# Substitutions in a nanobody against a BrnT family toxin

Target, a BrnT family toxin from an unclassified Acidiphilium: MIFEWNEAKRERVLTERGIDFLDLAASLFDGRAVITMPSRRGDEERFITIGLIEGRSFALVWVRRDEAIRLITARRARDGEERTYRTVHG

Starting nanobody, numbered sequentially along the chain: EVQLVESGGGLVQPGGSLRLSCAASGRTDGIYSMGWYRQAPGKGRELVAGIRVLTGSTGYADSVKGRFTISRDNAKNTLYLQMNSLRPEDTAVYYCAFLEVPPSATLGRAYLYWGQGTLVTVSS

Modelled complex:
Amino acid sequence: MIFEWNEAKRERVLTERGIDFLDLAASLFDGRAVITMPSRRGDEERFITIGLIEGRSFALVWVRRDEAIRLITARRARDGEERTYRTVHG
Amino acid sequence: EVQLVESGGGLVQPGGSLRLSCAASGRTDGIYSMGWYRQAPGKGRELVAGIRVLTGSTGYADSVKGRFTISRDNAKNTLYLQMNSLRPEDTAVYYCAFLEVPPSATLGRAYLYWGQGTLVTVSS
Repeated sequence: MIFEWNEAKRERVLTERGIDFLDLAASLFDGRAVITMPSRRGDEERFITIGLIEGRSFALVWVRRDEAIRLITARRARDGEERTYRTVHG
Repeated sequence: EVQLVESGGGLVQPGGSLRLSCAASGRTDGIYSMGWYRQAPGKGRELVAGIRVLTGSTGYADSVKGRFTISRDNAKNTLYLQMNSLRPEDTAVYYCAFLEVPPSATLGRAYLYWGQGTLVTVSS
């Protein structure tokens, strides 16, 4: 599995939110139970993947690239997103 | 290219200990982080413990904190997981994973490698 990202964005998200979205992506795409929802921003189709890590829920925003996943940003999941995850995965 | 081989799984009684190993071969000069994951039957895969190569910083799932210790041997490119005070709920297939970030990449790019897993069964 191949990830790509803008390094300045990764540093900013880490500084402002305490989330390293590279580490988050490695965890969320490890085969664990997740939900993935499409999200449109302009002409680009984005995806939001929600999953649990150590009991805390996170949201990862990404896009498809040929053989890679382009990581855009990350945050804590919103209450509604966490509720949807738990409804699907119990 | 990195290839990973786990070992050290087996059957153990509750309260017992096991030490898992993950030997890496191939190009290892760009390894950013290493981790142990587990997957119990009928459940999703979860992170157990991780280590950052450059800082040595470690992290643990709450369910194993205080019982499991992640470590590495830089000279042998080997990752370890010492598991003490094992419980039946620790029963799972354990996988190692390495995240490679090439040293000279100006665009962030990373490669995730997985081992094939080693089974740990905790039962009386």

Every structure and binding outcome described here was computed, not measured.

## S33H

Given S33H, the binder was predicted to bind the target worse. Ser33 in CDR1 had only grazed the target's Asp23, and with histidine there the complex could not be modelled reliably. The ring may have been too bulky for the space.

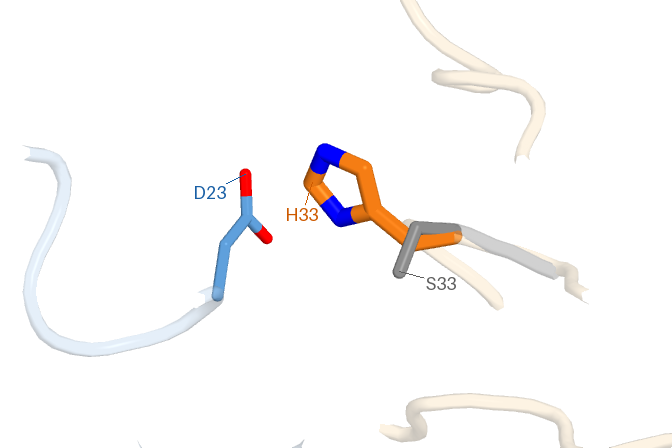
S33H overlaid on the earlier design's pose near Asp23, with the old side chain gray, the new one orange and target residues blue. These views use one predicted model apiece and draw its polar contacts as dashes; only those that persist from model to model count as bonds in the text.

## E100R

In a word, the prediction for E100R was "better". Neither side chain at this CDR3 position touched the target steadily. Elsewhere, the binder's Tyr32 left the target's Leu22 and hydrogen-bonded to its Arg10, while the binder's Arg45 and Leu107 gained contact with the target's Gly31 and Trp5, respectively. The charge reversal may have suited a target surface rich in acidic residues, though no direct contact explained the gain. E100R was carried forward.

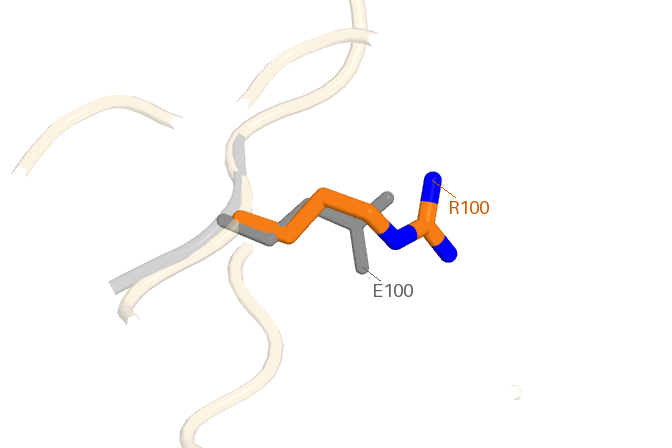
E100R, with no target residue close enough to draw.

## L99Q+Y111D

Set against the best design so far, L99Q+Y111D fell far short in predicted binding. In CDR3, Leu99 had rested on the target's Leu22 and Tyr111 on its Ile2. The mutant had no dependable docking position. Both substitutions put polar groups against hydrophobic partners, so either could have been responsible.

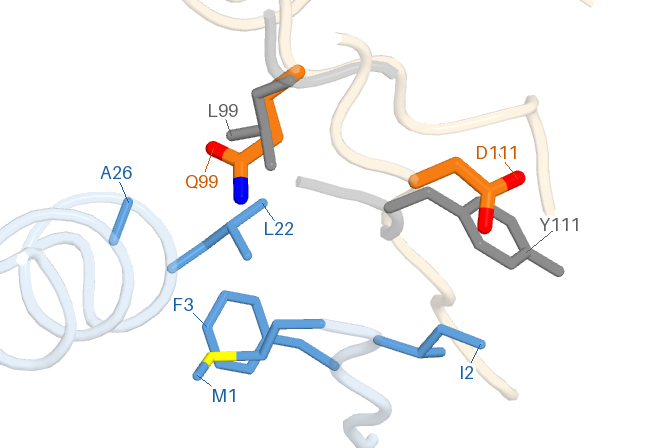
L99Q+Y111D with the target's Met1, Ile2, Phe3, Leu22 and Ala26.

## A110V+Y111L

The A110V+Y111L mutant was probably a much weaker binder than the best design so far. The binder's Ala110 had hydrogen-bonded, backbone to backbone, with the target's Phe3 and nestled against Phe3, Trp5 and Leu22. The mutant's placement was uncertain. Valine may have crowded that niche, or leucine may have covered the target's Ile2 less well than tyrosine.

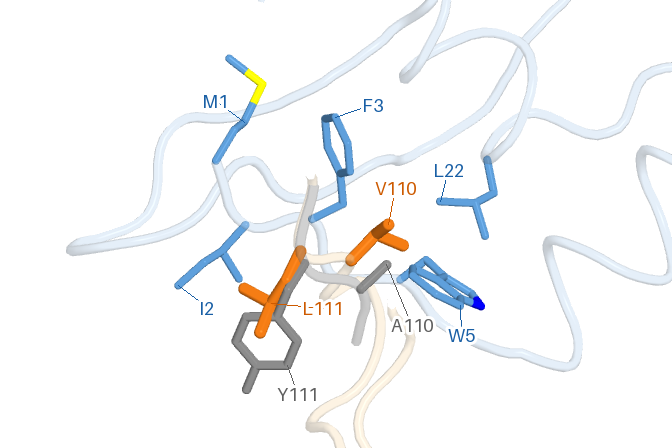
A110V+Y111L overlaid on the earlier pose, with the target's Ile2, Phe3, Trp5 and Leu22.

## Y32H+V101Y

With Y32H+V101Y, the binder was expected to bind far worse. Tyr32 in CDR1 had hydrogen-bonded to the target's Arg10, and Val101 in CDR3 had leaned on its Trp5. No convincing complex emerged. Histidine might not have reached as far, or tyrosine might have been too large beside Trp5; their effects could not be separated.

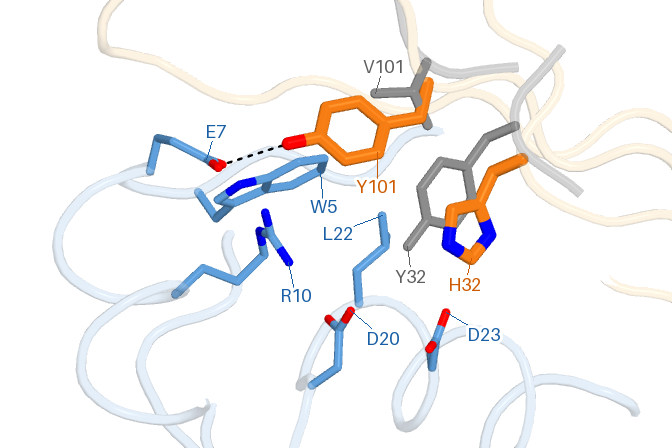
Y32H+V101Y with target residues including Trp5, Arg10, Leu22 and Asp23.

## G108A

The one-word forecast for G108A was "worse". Alanine kept the backbone hydrogen bond that the binder's Gly108 had made to the target's Trp5, and added packing against it. However, the binder's Thr106 lost its backbone bond to the target's Glu7. Glycine probably allowed a loop shape that satisfied both bonds.

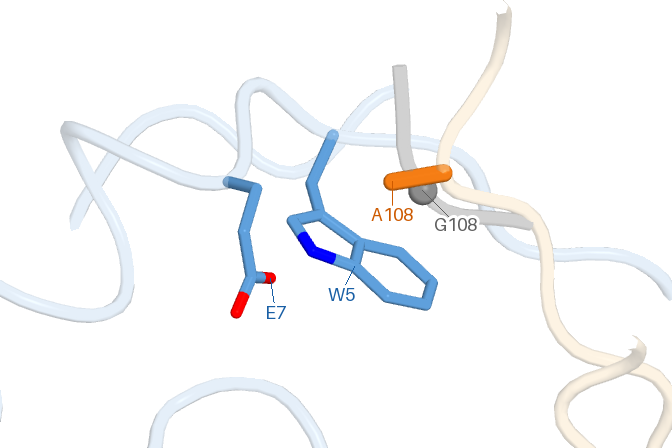
G108A with the target's Trp5 and Glu7.

## A110D

A110D stood far below the best design so far in predicted binding, and could not be placed with confidence. Aspartate replaced the binder's small methyl group among the target's Phe3, Trp5 and Leu22. Added bulk and a buried charge probably both suited this hydrophobic niche poorly.

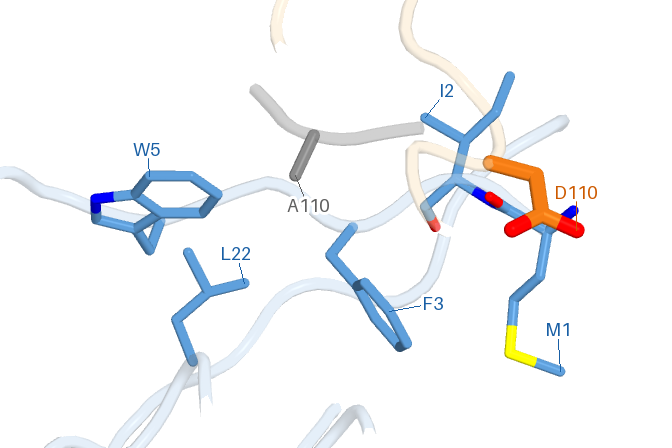
A110D overlaid on the earlier pose, with the target's Phe3, Trp5 and Leu22.

## R109S

Compared with the best design so far, R109S was likely a far weaker binder. Arg109 in CDR3 had lain against the target's Ile2 and formed salt bridges with its Glu4 and Glu67. Serine left the binding mode unresolved. It gave up both charge and nonpolar bulk beside the target's first strand, and this mutant could not show which mattered.

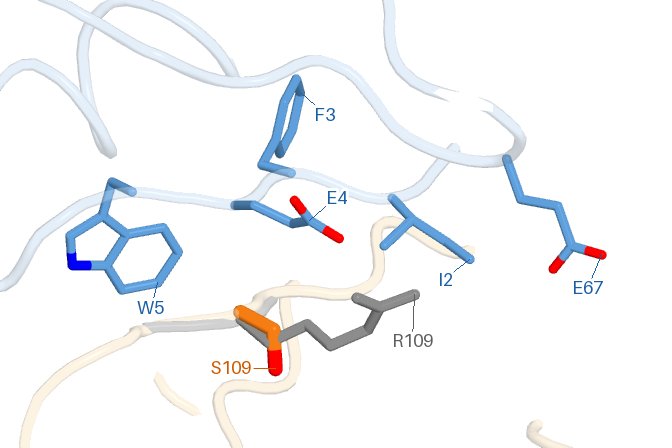
R109S with the target's Ile2, Phe3, Glu4, Trp5 and Glu67.

## S104D+G108E

Adding S104D+G108E was predicted to weaken binding. The binder's position 104 made no lasting contact before or after. Its Glu108 kept the backbone bond to the target's Trp5 and brushed Asn6 and Glu7, and its Tyr32, Ser33 and Tyr37 gained contacts. But the binder lost the bond from Thr106 to Glu7, along with the packing of Leu107 on Trp5 and Arg45 on Gly31. The lost bond echoed G108A, suggesting that a side chain at 108 disturbed the loop, although S104D may have contributed.

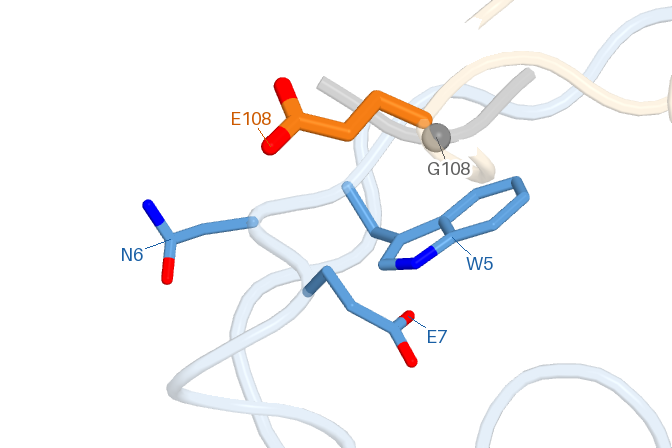
G108E with the target's Trp5, Asn6 and Glu7.

## R109K+A110S

Summed up briefly, the prediction for R109K+A110S was "much worse", with no trustworthy model of the complex. Lysine kept the binder's positive charge near the target's Glu4 and Glu67, though with a different shape. Serine put a hydroxyl where alanine had met the target's Phe3, Trp5 and Leu22. Burying it was a plausible cost, but neither substitution was tested alone.

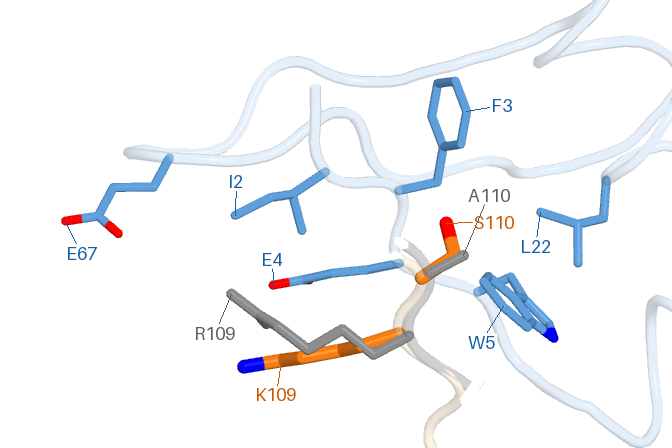
R109K+A110S with target residues including Phe3, Glu4, Trp5, Leu22 and Glu67.

## L99G+R109Y

L99G+R109Y trailed the best design so far by a wide predicted margin, and its docking was uncertain. Glycine removed the binder side chain that had covered the target's Leu22, while tyrosine replaced the arginine paired with the target's Glu4 and Glu67. A cavity, an ill-fitting ring or both could have explained the result.

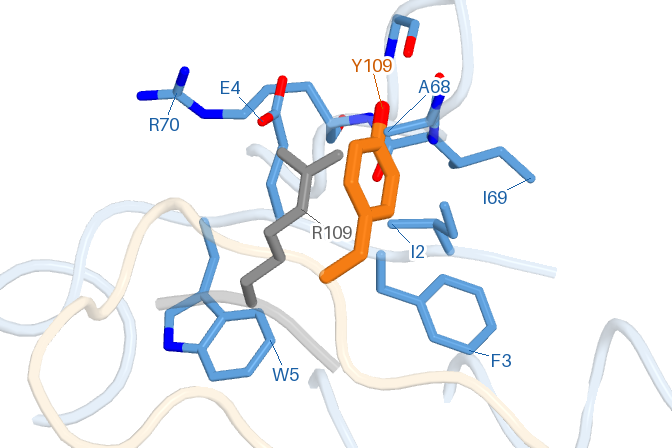
R109Y overlaid on the earlier pose, with target residues including Ile2, Glu4, Trp5 and Arg70.

## R52K+L112Y

Next to the best design so far, R52K+L112Y was probably the stronger binder. Lys52 in CDR2 preserved arginine's salt bridge to the target's Asp23. Tyr112 in CDR3 kept leucine's backbone bond to the target's Met1 and its contact with Phe3, added packing against Met1 and Ala26, and hydrogen-bonded to the Ala26 backbone. A ring tipped with a hydroxyl seemed suited to spanning strand and helix, though the pair shared the credit.

The binder's Tyr32 also settled against the target's Leu22 and Asp23, while its Arg45 withdrew from Asp30 and Gly31 and its Arg109 from Ile2. Both substitutions were carried forward.

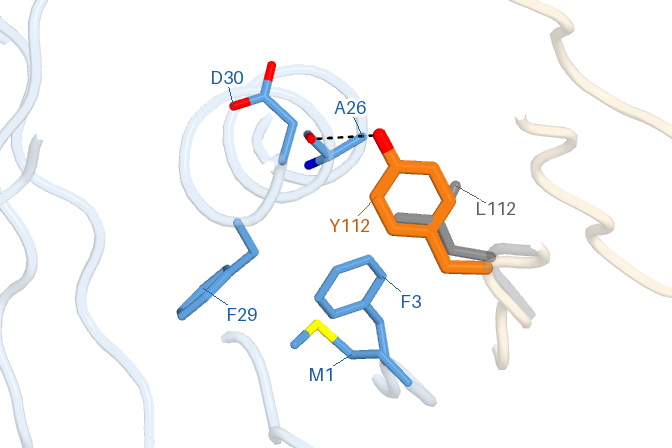
L112Y with the target's Met1, Phe3, Ala26, Phe29 and Asp30.

## V101D+R109I

Once given V101D+R109I, the binder was expected to bind much less well, and no reliable complex was found. Aspartate put a charge where the binder's Val101 had touched the target's Trp5, and isoleucine removed the salt bridge to the target's Glu4. A charge against the aromatic ring was plausibly costly, but the blame could not be divided.

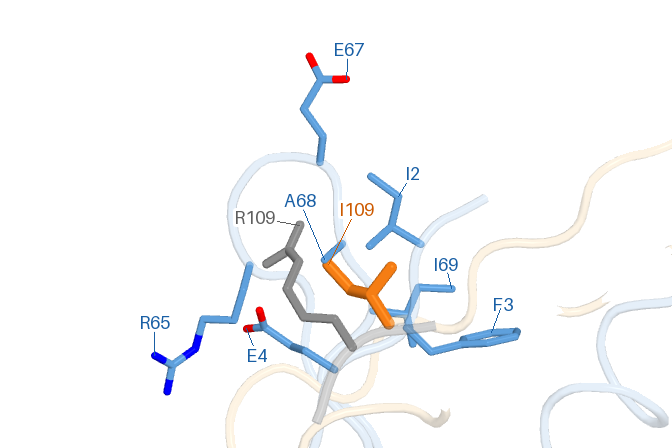
R109I overlaid on the earlier pose, with target residues including Ile2, Phe3, Glu4 and Glu67.

## G30N+R109V

For G30N+R109V, the predicted verdict was "better". Position 30 in CDR1 had no stable target contact either way. The binder's Val109 gave up the salt bridge and only skimmed the target's Ile2 through Trp5. Meanwhile, framework Arg45 returned to the target's Asp30 and Gly31, adding a backbone bond to Gly31.

The salt bridge was therefore dispensable here. Valine favors an extended backbone more than serine does, which may have supported pairing with the target's strand. Isoleucine shares that preference, so its companion V101D became the likelier culprit in the previous mutant. Neither G30N nor R109V was tested alone, and both were carried forward.

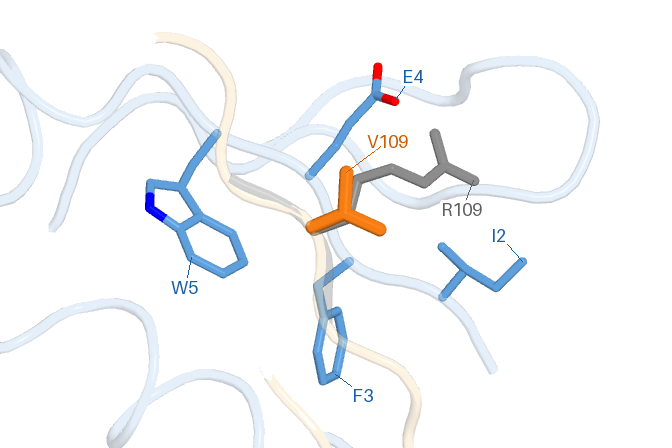
R109V with the target's Ile2, Phe3, Glu4 and Trp5.

## P103I

Against the best design so far, P103I underperformed heavily in the predictions. Neither proline nor isoleucine at this CDR3 position held a target contact, so the contacts gave no explanation. Proline's rigidity may have helped shape the loop.

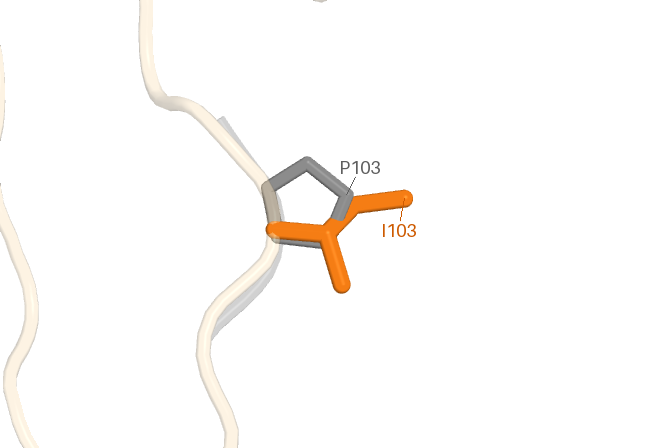
P103I, with no target residue near enough to show.

## P102S+P103I

The P102S+P103I mutant was likely a weaker binder than the best design so far. The binder's position 102 stayed clear of the target, while Ile103 now touched the target's Glu7. The decline was smaller than with P103I alone, so serine may have let the loop adjust without making up for the lost proline.

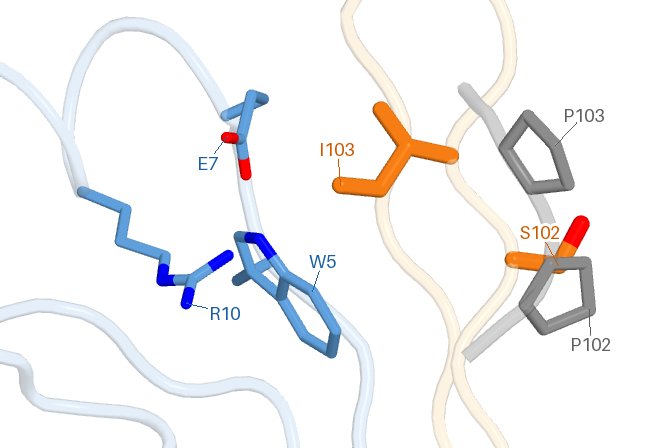
P102S+P103I with the target's Trp5, Glu7 and Arg10.

## The final design

The best design overall carried G30N+R52K+E100R+R109V+L112Y. It was predicted to bind far better than the starting nanobody, with a confidently modelled interface.

Final sequence: EVQLVESGGGLVQPGGSLRLSCAASGRTDNIYSMGWYRQAPGKGRELVAGIKVLTGSTGYADSVKGRFTISRDNAKNTLYLQMNSLRPEDTAVYYCAFLRVPPSATLGVAYYYWGQGTLVTVSS

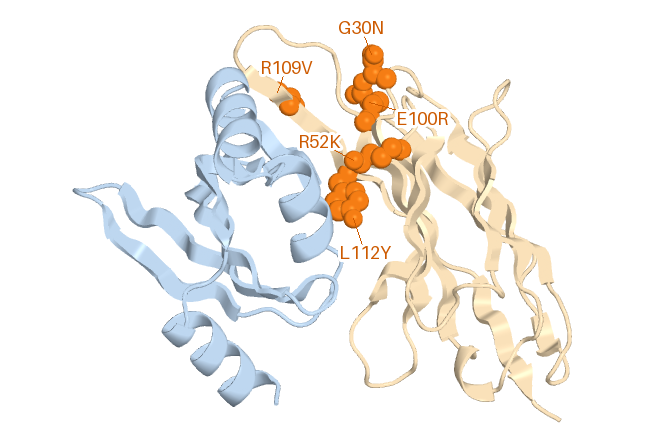
The final complex, with the target pale blue, the binder pale orange and side chains that differ from the start as orange spheres.

## What this target wants from a binder

The predictions favored a CDR3 running along the target's first strand, with backbone bonds from binder residues 106, 108, 110 and 112 to the target's Glu7, Trp5, Phe3 and Met1, respectively. Glycine suited position 108, a small nonpolar alanine suited 110, and tyrosine at 112 reached the target's Ala26. Position 109 accepted valine as well as arginine. The binder's Leu99, Val101, Leu107 and Tyr111 supplied hydrophobic cover for the target's Ile2, Phe3, Trp5 and Leu22.

Around this core, the favored design used Tyr32 to hydrogen-bond with the target's Arg10 and Asp23, and a positive residue at 52 to pair with Asp23. Framework Tyr37, Arg45 and Trp114 met the target's Asp30. Arginine was preferred to glutamate at binder position 100, despite making no steady contact.

The predictions argued against histidine at binder position 33, a side chain at 108, serine at 109, aspartate at 110 and replacing Pro103. Less certainly, since the evidence came from paired substitutions, they also discouraged other bulkier or polar residues at 110 and any loss of hydrophobic character at 99, 101 or 111.